User: The target is an FtsK gamma domain-containing protein from Bacillota.

Target sequence: MNFFEDELMKEAISEVLRQQKASTTMLQRRFHIGYNRAHRLIQHMETMGIISGKNGYEARKIIMDEGDVIFKYLR

Starting nanobody: EVQLVESGGGLVQAGGSLRLFCAASGFTISNYVLAWLRQAPGKRREWVAMIDVDGSANYADSVKDRFTISRDNAKNTVSLQMNSLKPEDTAIYFCAADRVTADDPRGGERHWGQGTQVTVSS

Backbone model:
Amino acid sequence: MNFFEDELMKEAISEVLRQQKASTTMLQRRFHIGYNRAHRLIQHMETMGIISGKNGYEARKIIMDEGDVIFKYLR
Amino acid sequence: EVQLVESGGGLVQAGGSLRLFCAASGFTISNYVLAWLRQAPGKRREWVAMIDVDGSANYADSVKDRFTISRDNAKNTVSLQMNSLKPEDTAIYFCAADRVTADDPRGGERHWGQGTQVTVSS
């Protein structure tokens, strides 16, 4: 699976790390993109193991070590 | 002993330029991915630039086209040329290195520098 087919993927990951927050709304506002594109970026980060899955009302958490995210996915 | 030591920080006026250097000792950078990060007052550390073993570079949007990361394997250094500096670039700048193995990027060896202060005045 090519998680980086969307050209925004690296910047979206970087923004999630910067804000310590992972939501479709945040990405929509930051990058001026629609819901479906923002949702796909979030789903890819979950699949990559960067953020937690959905858990009711609870915010998604960053679960991968910052250094691992940077050196694994932002190179 | 393994170290990364940053230098070249200082006070510079907005619109100015500054070049940071990071010298590695105790290991050879040729098999390492190298990065610059920064931490502004009251903010979390953020990724700025990265350069892979083959010399390919990536940048955060906020610094793209203003900053250039370079590596010099012969001198065992990585540098960051910072042009068109803005007050929001004020931060402690850190270099980092990670030795990524071909089969397991997580299995690599990672080193961090202690940082150098960059202050951009208006």

All structures and binding outcomes here are computed predictions, with nothing measured experimentally. What happens when the binder takes N to D at position 58 and R to S at position 110?

Reply: The pair is predicted to destabilize the complex greatly, leaving no reliable pose. In the parent sequence, N58 hydrogen-bonds to the backbone of target R75, and R110 forms salt bridges with target D65 and D68. Both links are probably disturbed.

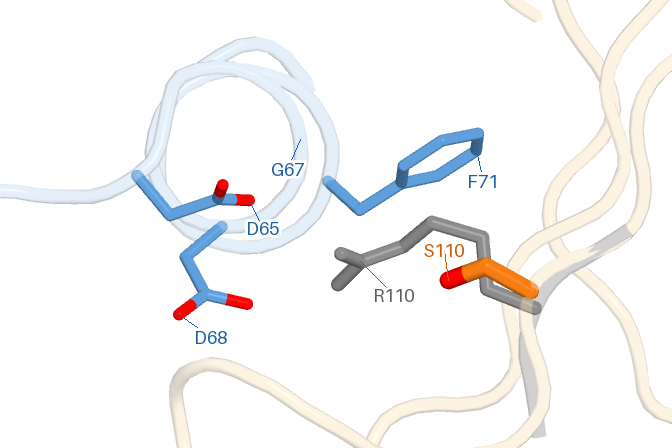
R to S at position 110 near target D65, D68 and F71, with the old side chain gray, the new one orange and the target blue. Only one of the repeated predictions is pictured each time, with dashes for its possible hydrogen bonds; a bond that most other predictions lack is treated as absent in the text.

User: What about D to T at position 52 and A to V at position 97?

Reply: The modelled interface deteriorates, and the binder's placement becomes uncertain. Binder A97 only grazes target F71, whereas D52 in CDR2 forms a salt bridge with target R75 that neutral threonine cannot reproduce.

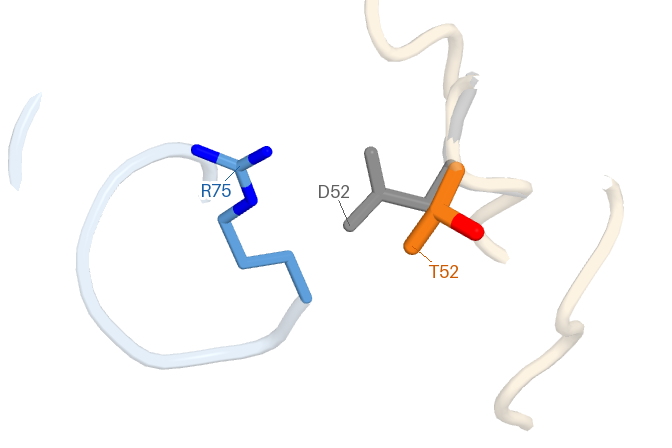
D to T at position 52, beside target R75.

User: And A to Y at position 96 with D to W at position 98?

Reply: Strong destabilization is predicted, with no dependable pose. Both original CDR3 residues rest against target F71, so two large rings may overcrowd the space around it.

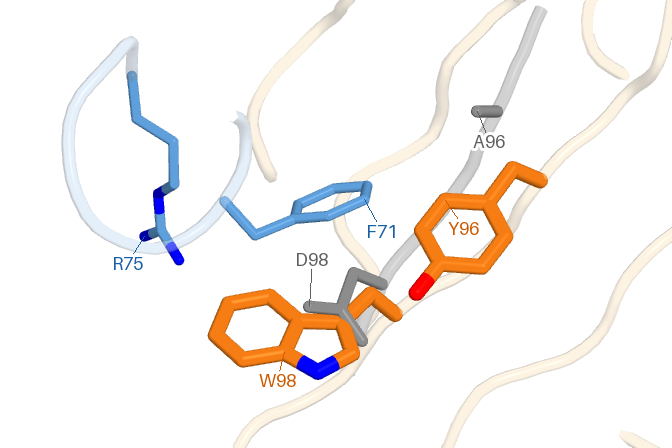
A to Y at position 96 and D to W at position 98, with target F71 and R75.

User: How do V to N at position 33 and D to F at position 98 fare?

Reply: The modelled interface deteriorates sharply, and no clear arrangement emerges. Binder V33 in CDR1 originally touches target F71 and R75. A polar amide there, or extra bulk at position 98, may spoil the fit around that target ring.

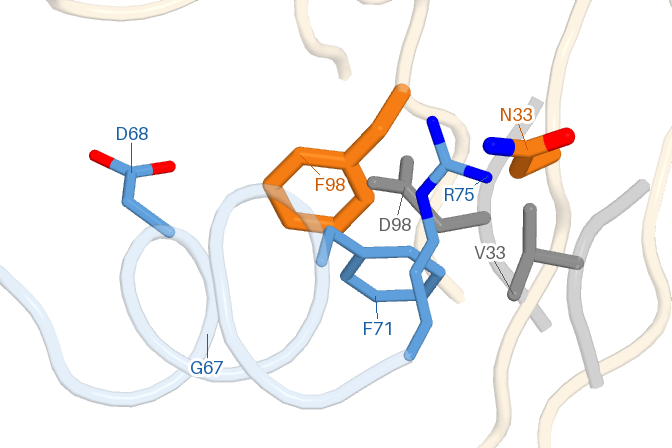
V to N at position 33 and D to F at position 98, near target F71 and R75.

User: Consider M to Y at position 50, D to Y at position 52 and D to V at position 98.

Reply: This variant is predicted to destabilize the complex severely and cannot be placed reliably. Binder M50 lies against target I70, F71 and R75, where rigid tyrosine may not fit. The aspartates contacting target R75 and F71 are also gone.

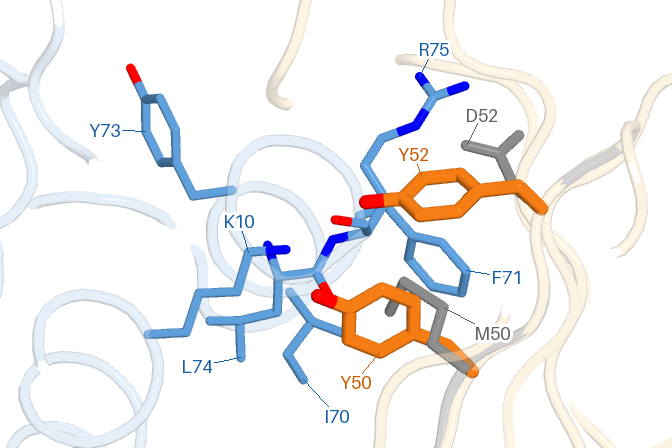
M to Y at position 50 and D to Y at position 52, near target I70, F71 and R75.

User: What of V to A at position 33, M to L at position 50 and V to S at position 100?

Reply: The modelled interface improves, and this becomes the parent sequence. Binder A33 keeps target F71 but releases R75, which binder S100 scarcely reaches. Leucine retains methionine's partners, while framework L37 and E46 gain packing against target I70 and R18, respectively. More compact side chains may let the surfaces settle together.

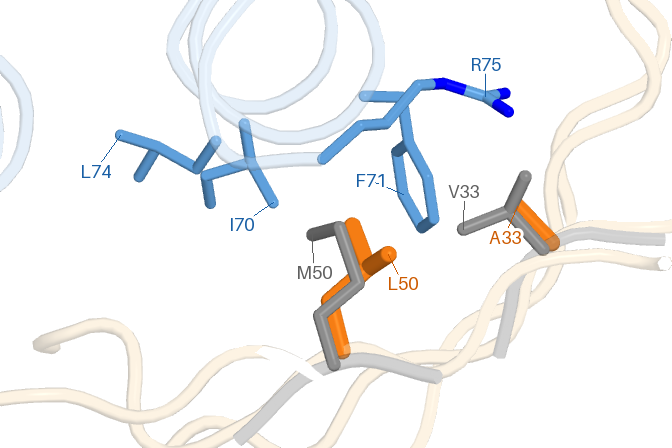
V to A at position 33 and M to L at position 50, with target I70, F71 and R75.

User: How about D to Y at position 52 and R to Y at position 110?

Reply: They are predicted to destabilize the complex heavily, leaving the pose unresolved. Uncharged tyrosines cannot replace the salt bridges to target R75, D65 and D68, and their bulk may add to the cost.

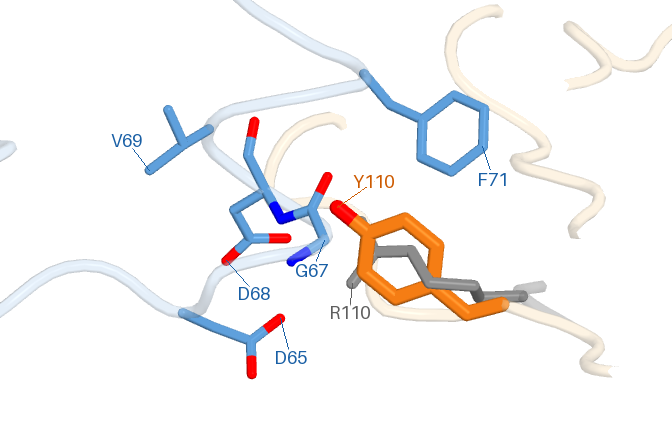
R to Y at position 110, near target D65, D68 and F71.

User: And L to Y at position 34 with R to A at position 110?

Reply: The modelled interface deteriorates. Either residue at position 34 only skims target F71. Alanine still touches that ring but loses target D65, G67 and D68, which may outweigh a backbone hydrogen bond gained between binder D61 and target E11.

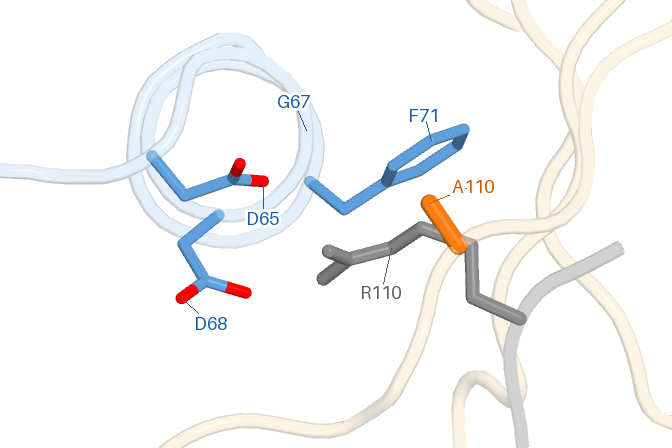
R to A at position 110, with target D65, G67, D68 and F71.

User: What follows from L to M at position 50, N to D at position 58 and D to E at position 98?

Reply: Major destabilization is predicted, without a trustworthy pose. Aspartate lacks asparagine's hydrogen-bond donor, which may break the link to the backbone of target R75. The other substitutions both alter residues bordering target F71.

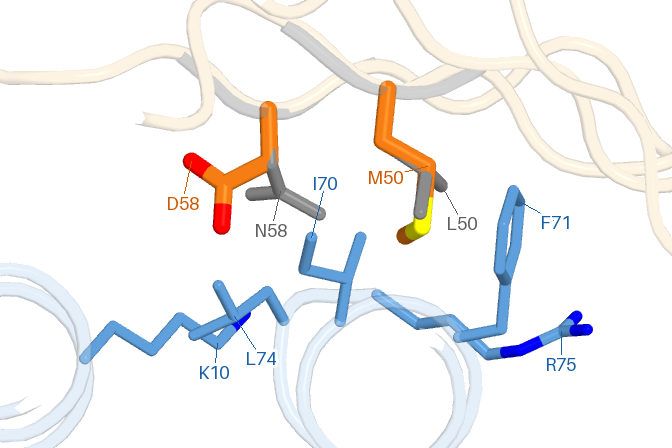
L to M at position 50 and N to D at position 58, near target F71, L74 and R75.

User: What about N to T at position 58 and R to T at position 110?

Reply: These are predicted to stabilize the complex, and both enter the parent sequence. Binder T58 hydrogen-bonds to the backbone of target L74 and rests against target R75, a role suited to threonine's hydroxyl and methyl groups. Binder T110 gives up the salt bridges but still meets target G67 and F71, suggesting that those bridges are dispensable. Binder D61 also regains its backbone hydrogen bond to target E11.

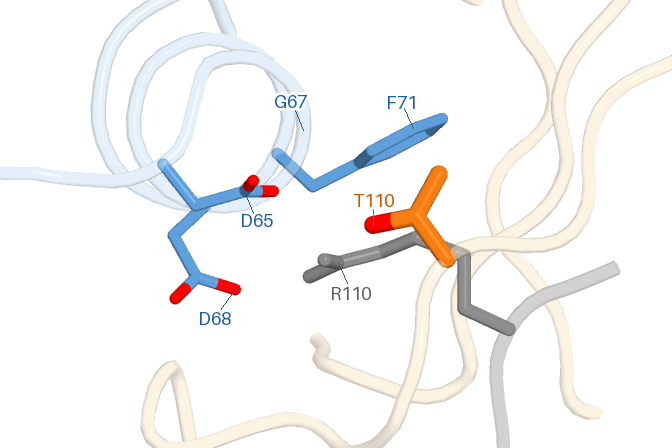
R to T at position 110, with target D65, G67, D68 and F71.

User: Take L to I at position 34, D to W at position 52 and R to Q at position 106.

Reply: The modelled interface deteriorates greatly. Tryptophan lies against target L74 and R75, but the salt bridge disappears, as do binder T58's hydrogen bond and binder L50's contact with target R75. Positions 34 and 106 hardly engage the target, making tryptophan the likeliest cause.

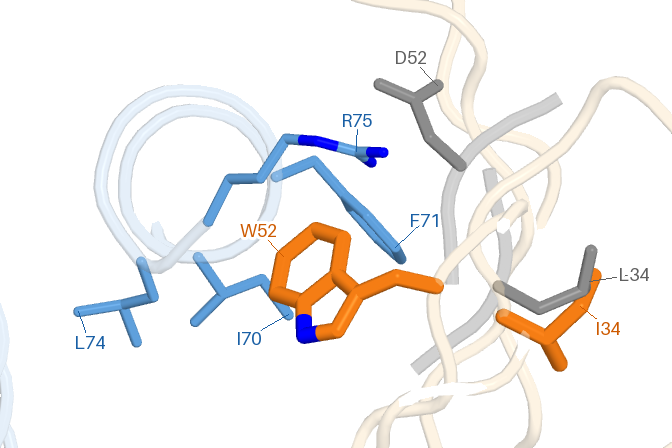
D to W at position 52 and L to I at position 34, near target F71, L74 and R75.

User: And L to M at position 50 with T to R at position 110?

Reply: Restoring these starting residues is predicted to destabilize the complex strongly. Yet methionine adds contact with target L74, and arginine recovers its salt bridges to target D65 and D68. The contacts do not explain this result.

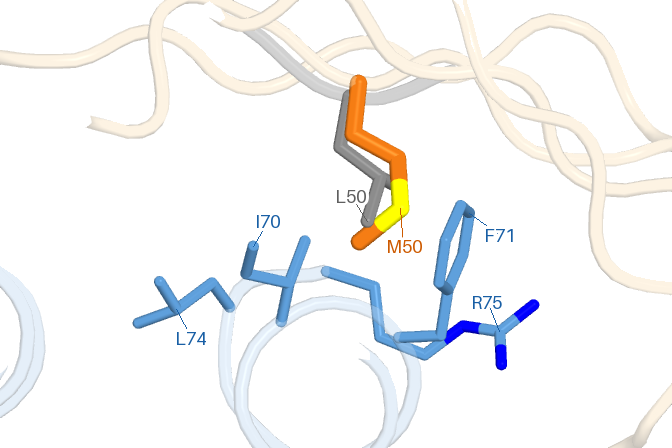
L to M at position 50, with target I70, F71, L74 and R75.

User: What do D to Q at position 104 and R to S at position 106 do?

Reply: The modelled interface improves, so the parent sequence takes both. Position 104 has no lasting target contact either way, and position 106 shifts from brushing target K72 to brushing target D68. Removing two charges might change how CDR3 sits, though these faint contacts offer little explanation.

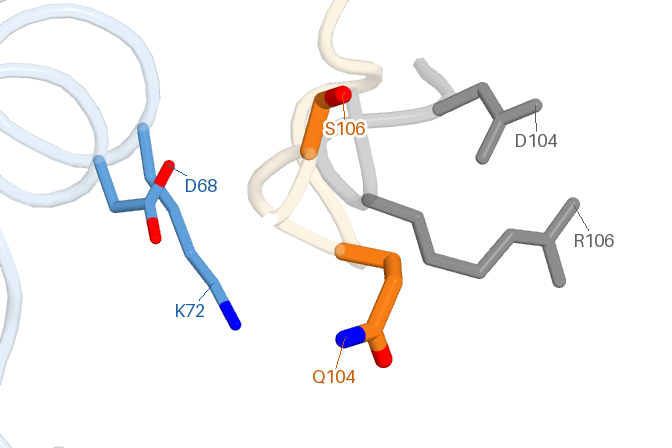
D to Q at position 104 and R to S at position 106, with target D68 and K72.

User: How about D to E at position 52, Q to N at position 104 and S to N at position 106?

Reply: The predicted complex is much less stable, and its geometry is uncertain. The two CDR3 positions contribute little direct contact, so the longer acid at position 52 may be a poor fit beside target R75.

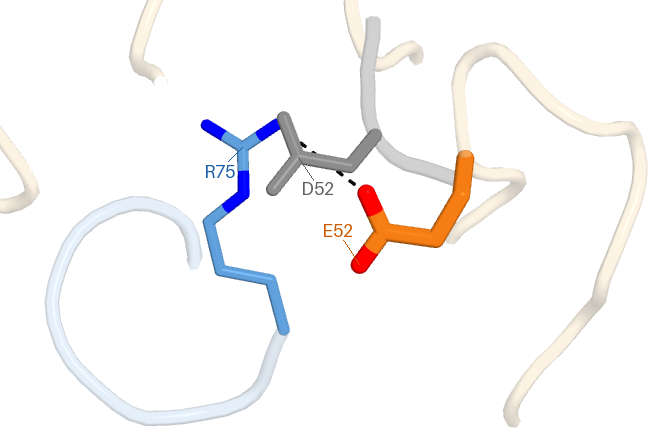
D to E at position 52, beside target R75.

User: And D to L at position 103 with G to L at position 107?

Reply: The modelled interface is essentially unchanged, and the parent sequence stays. Neither position holds a steady target contact before or after, so the leucines probably find nothing there to pack against.

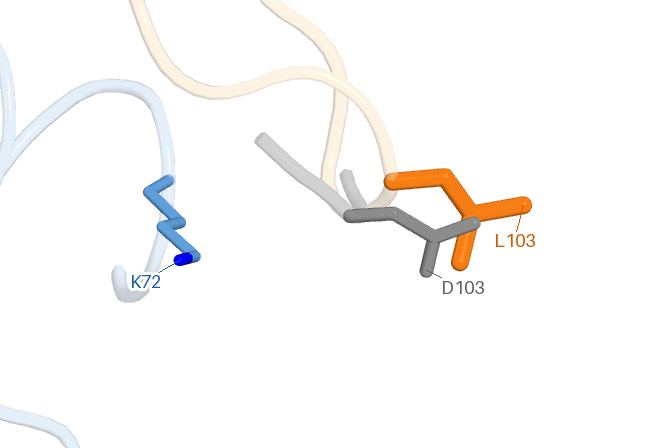
D to L at position 103, with target K72.

User: Consider D to T at position 52, Q to L at position 104 and T to N at position 110.

Reply: This variant is predicted to destabilize the complex sharply. Binder T52 loses the salt bridge to target R75, binder N110 loses target F71, and position 104 remains out of contact. Binder S100's backbone hydrogen bond to target R75 also goes, suggesting a wider loosening.

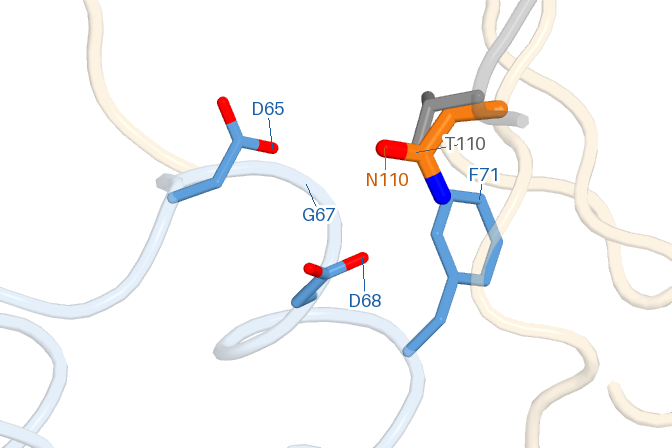
T to N at position 110, near target G67, D68 and F71.

User: What of D to E at position 52 with A to S at position 102?

Reply: The modelled interface deteriorates severely. Glutamate keeps the salt bridge to target R75, and position 102 stays off the target. However, binder T58 and W112 lose their packing against target R75 and E66, respectively. The extra methylene may shift the partners, implying that length matters alongside charge.

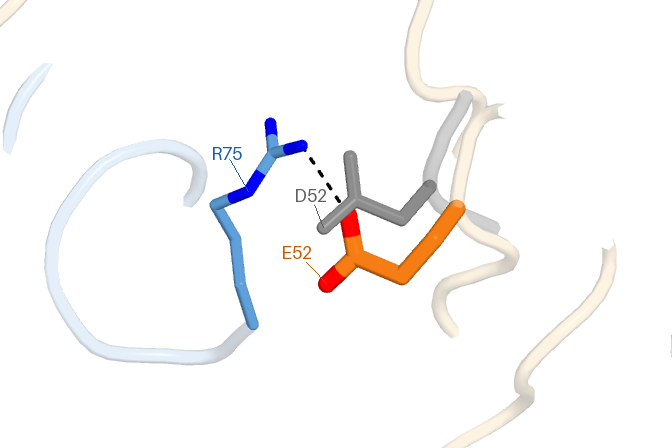
D to E at position 52, with target R75.

User: How do L to M at position 34, L to H at position 50 and D to F at position 98 fare?

Reply: Large destabilization is predicted, with no settled pose. Position 34 makes little contact, but polar histidine may suit target I70 and F71 poorly, and phenylalanine may crowd the same patch.

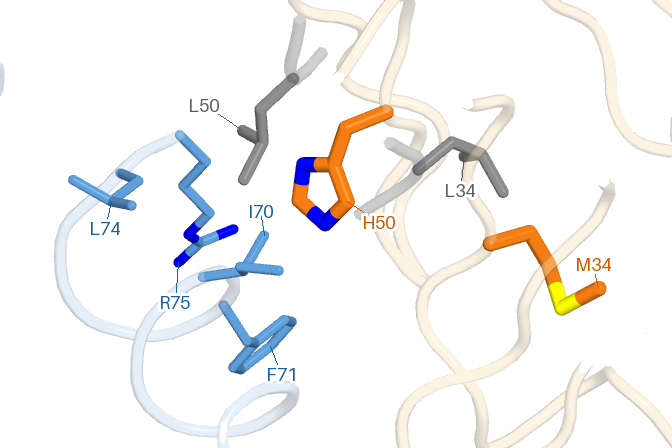
L to H at position 50 and L to M at position 34, near target I70, F71 and R75.

User: And L to I at position 34, A to L at position 35 and D to Y at position 52?

Reply: The modelled interface deteriorates greatly, and the binder has no credible placement. Binder A35 sits against target F71, where leucine may be too large, while tyrosine removes the charge paired with target R75.

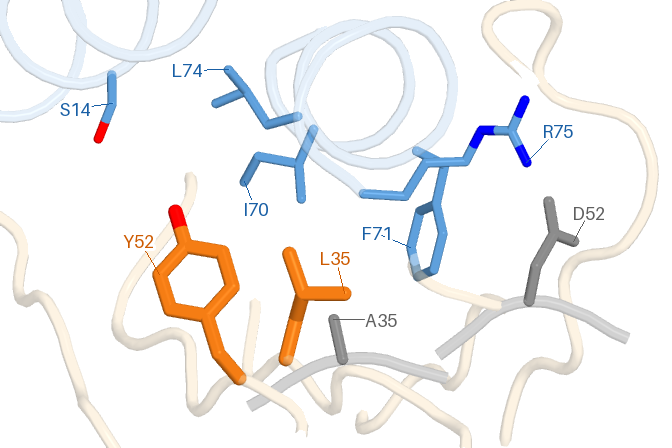
A to L at position 35 and D to Y at position 52, near target I70, F71 and R75.

User: Which design comes out best, and what does this target want?

Reply: The best design is: EVQLVESGGGLVQAGGSLRLFCAASGFTISNYALAWLRQAPGKRREWVALIDVDGSATYADSVKDRFTISRDNAKNTVSLQMNSLKPEDTAIYFCAADRSTADQPSGGETHWGQGTQVTVSS

Its modelled interface is far better than the starting one, though predicted with only moderate confidence. It carries A33, L50, T58, S100, Q104, S106 and T110. These arrive in groups, so none earns individual credit.

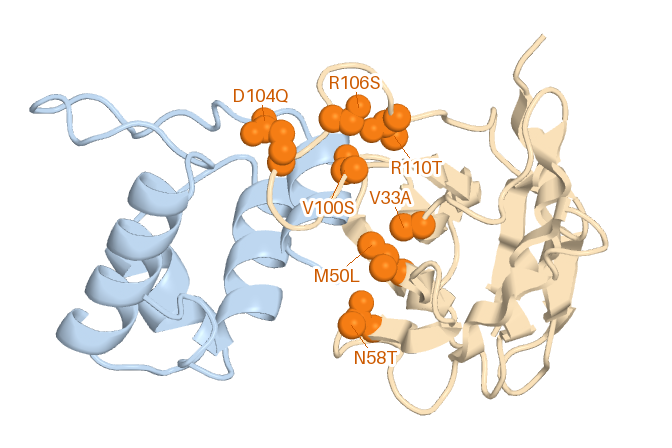
The final complex, with the target pale blue, the binder pale orange and side chains differing from the start as orange spheres.

The predictions favor compact side chains around target F71, supplied by binder A33, A35, A96, D98 and T110. Beside them, hydrophobic binder L37, W47 and L50 cover target I70, with W47 also reaching target L74.

At target R75, they favor a short acid, binder D52, supported by small polar residues: S100 makes a backbone hydrogen bond there, and T58 bonds to the backbone of target L74. Framework R45 and E46 add salt bridges to target E66 and R18, respectively, while neutral polar residues suit binder positions 104 and 106.

The predictions argue against replacing binder D52, since every variant doing so fares worse, even with glutamate. Variants with added bulk at positions 35, 96 or 98, a ring at position 50 or aspartate at position 58 also fare poorly, always alongside other substitutions. Overall, a close fit around target F71 and R75 appears to matter more than extra salt bridges.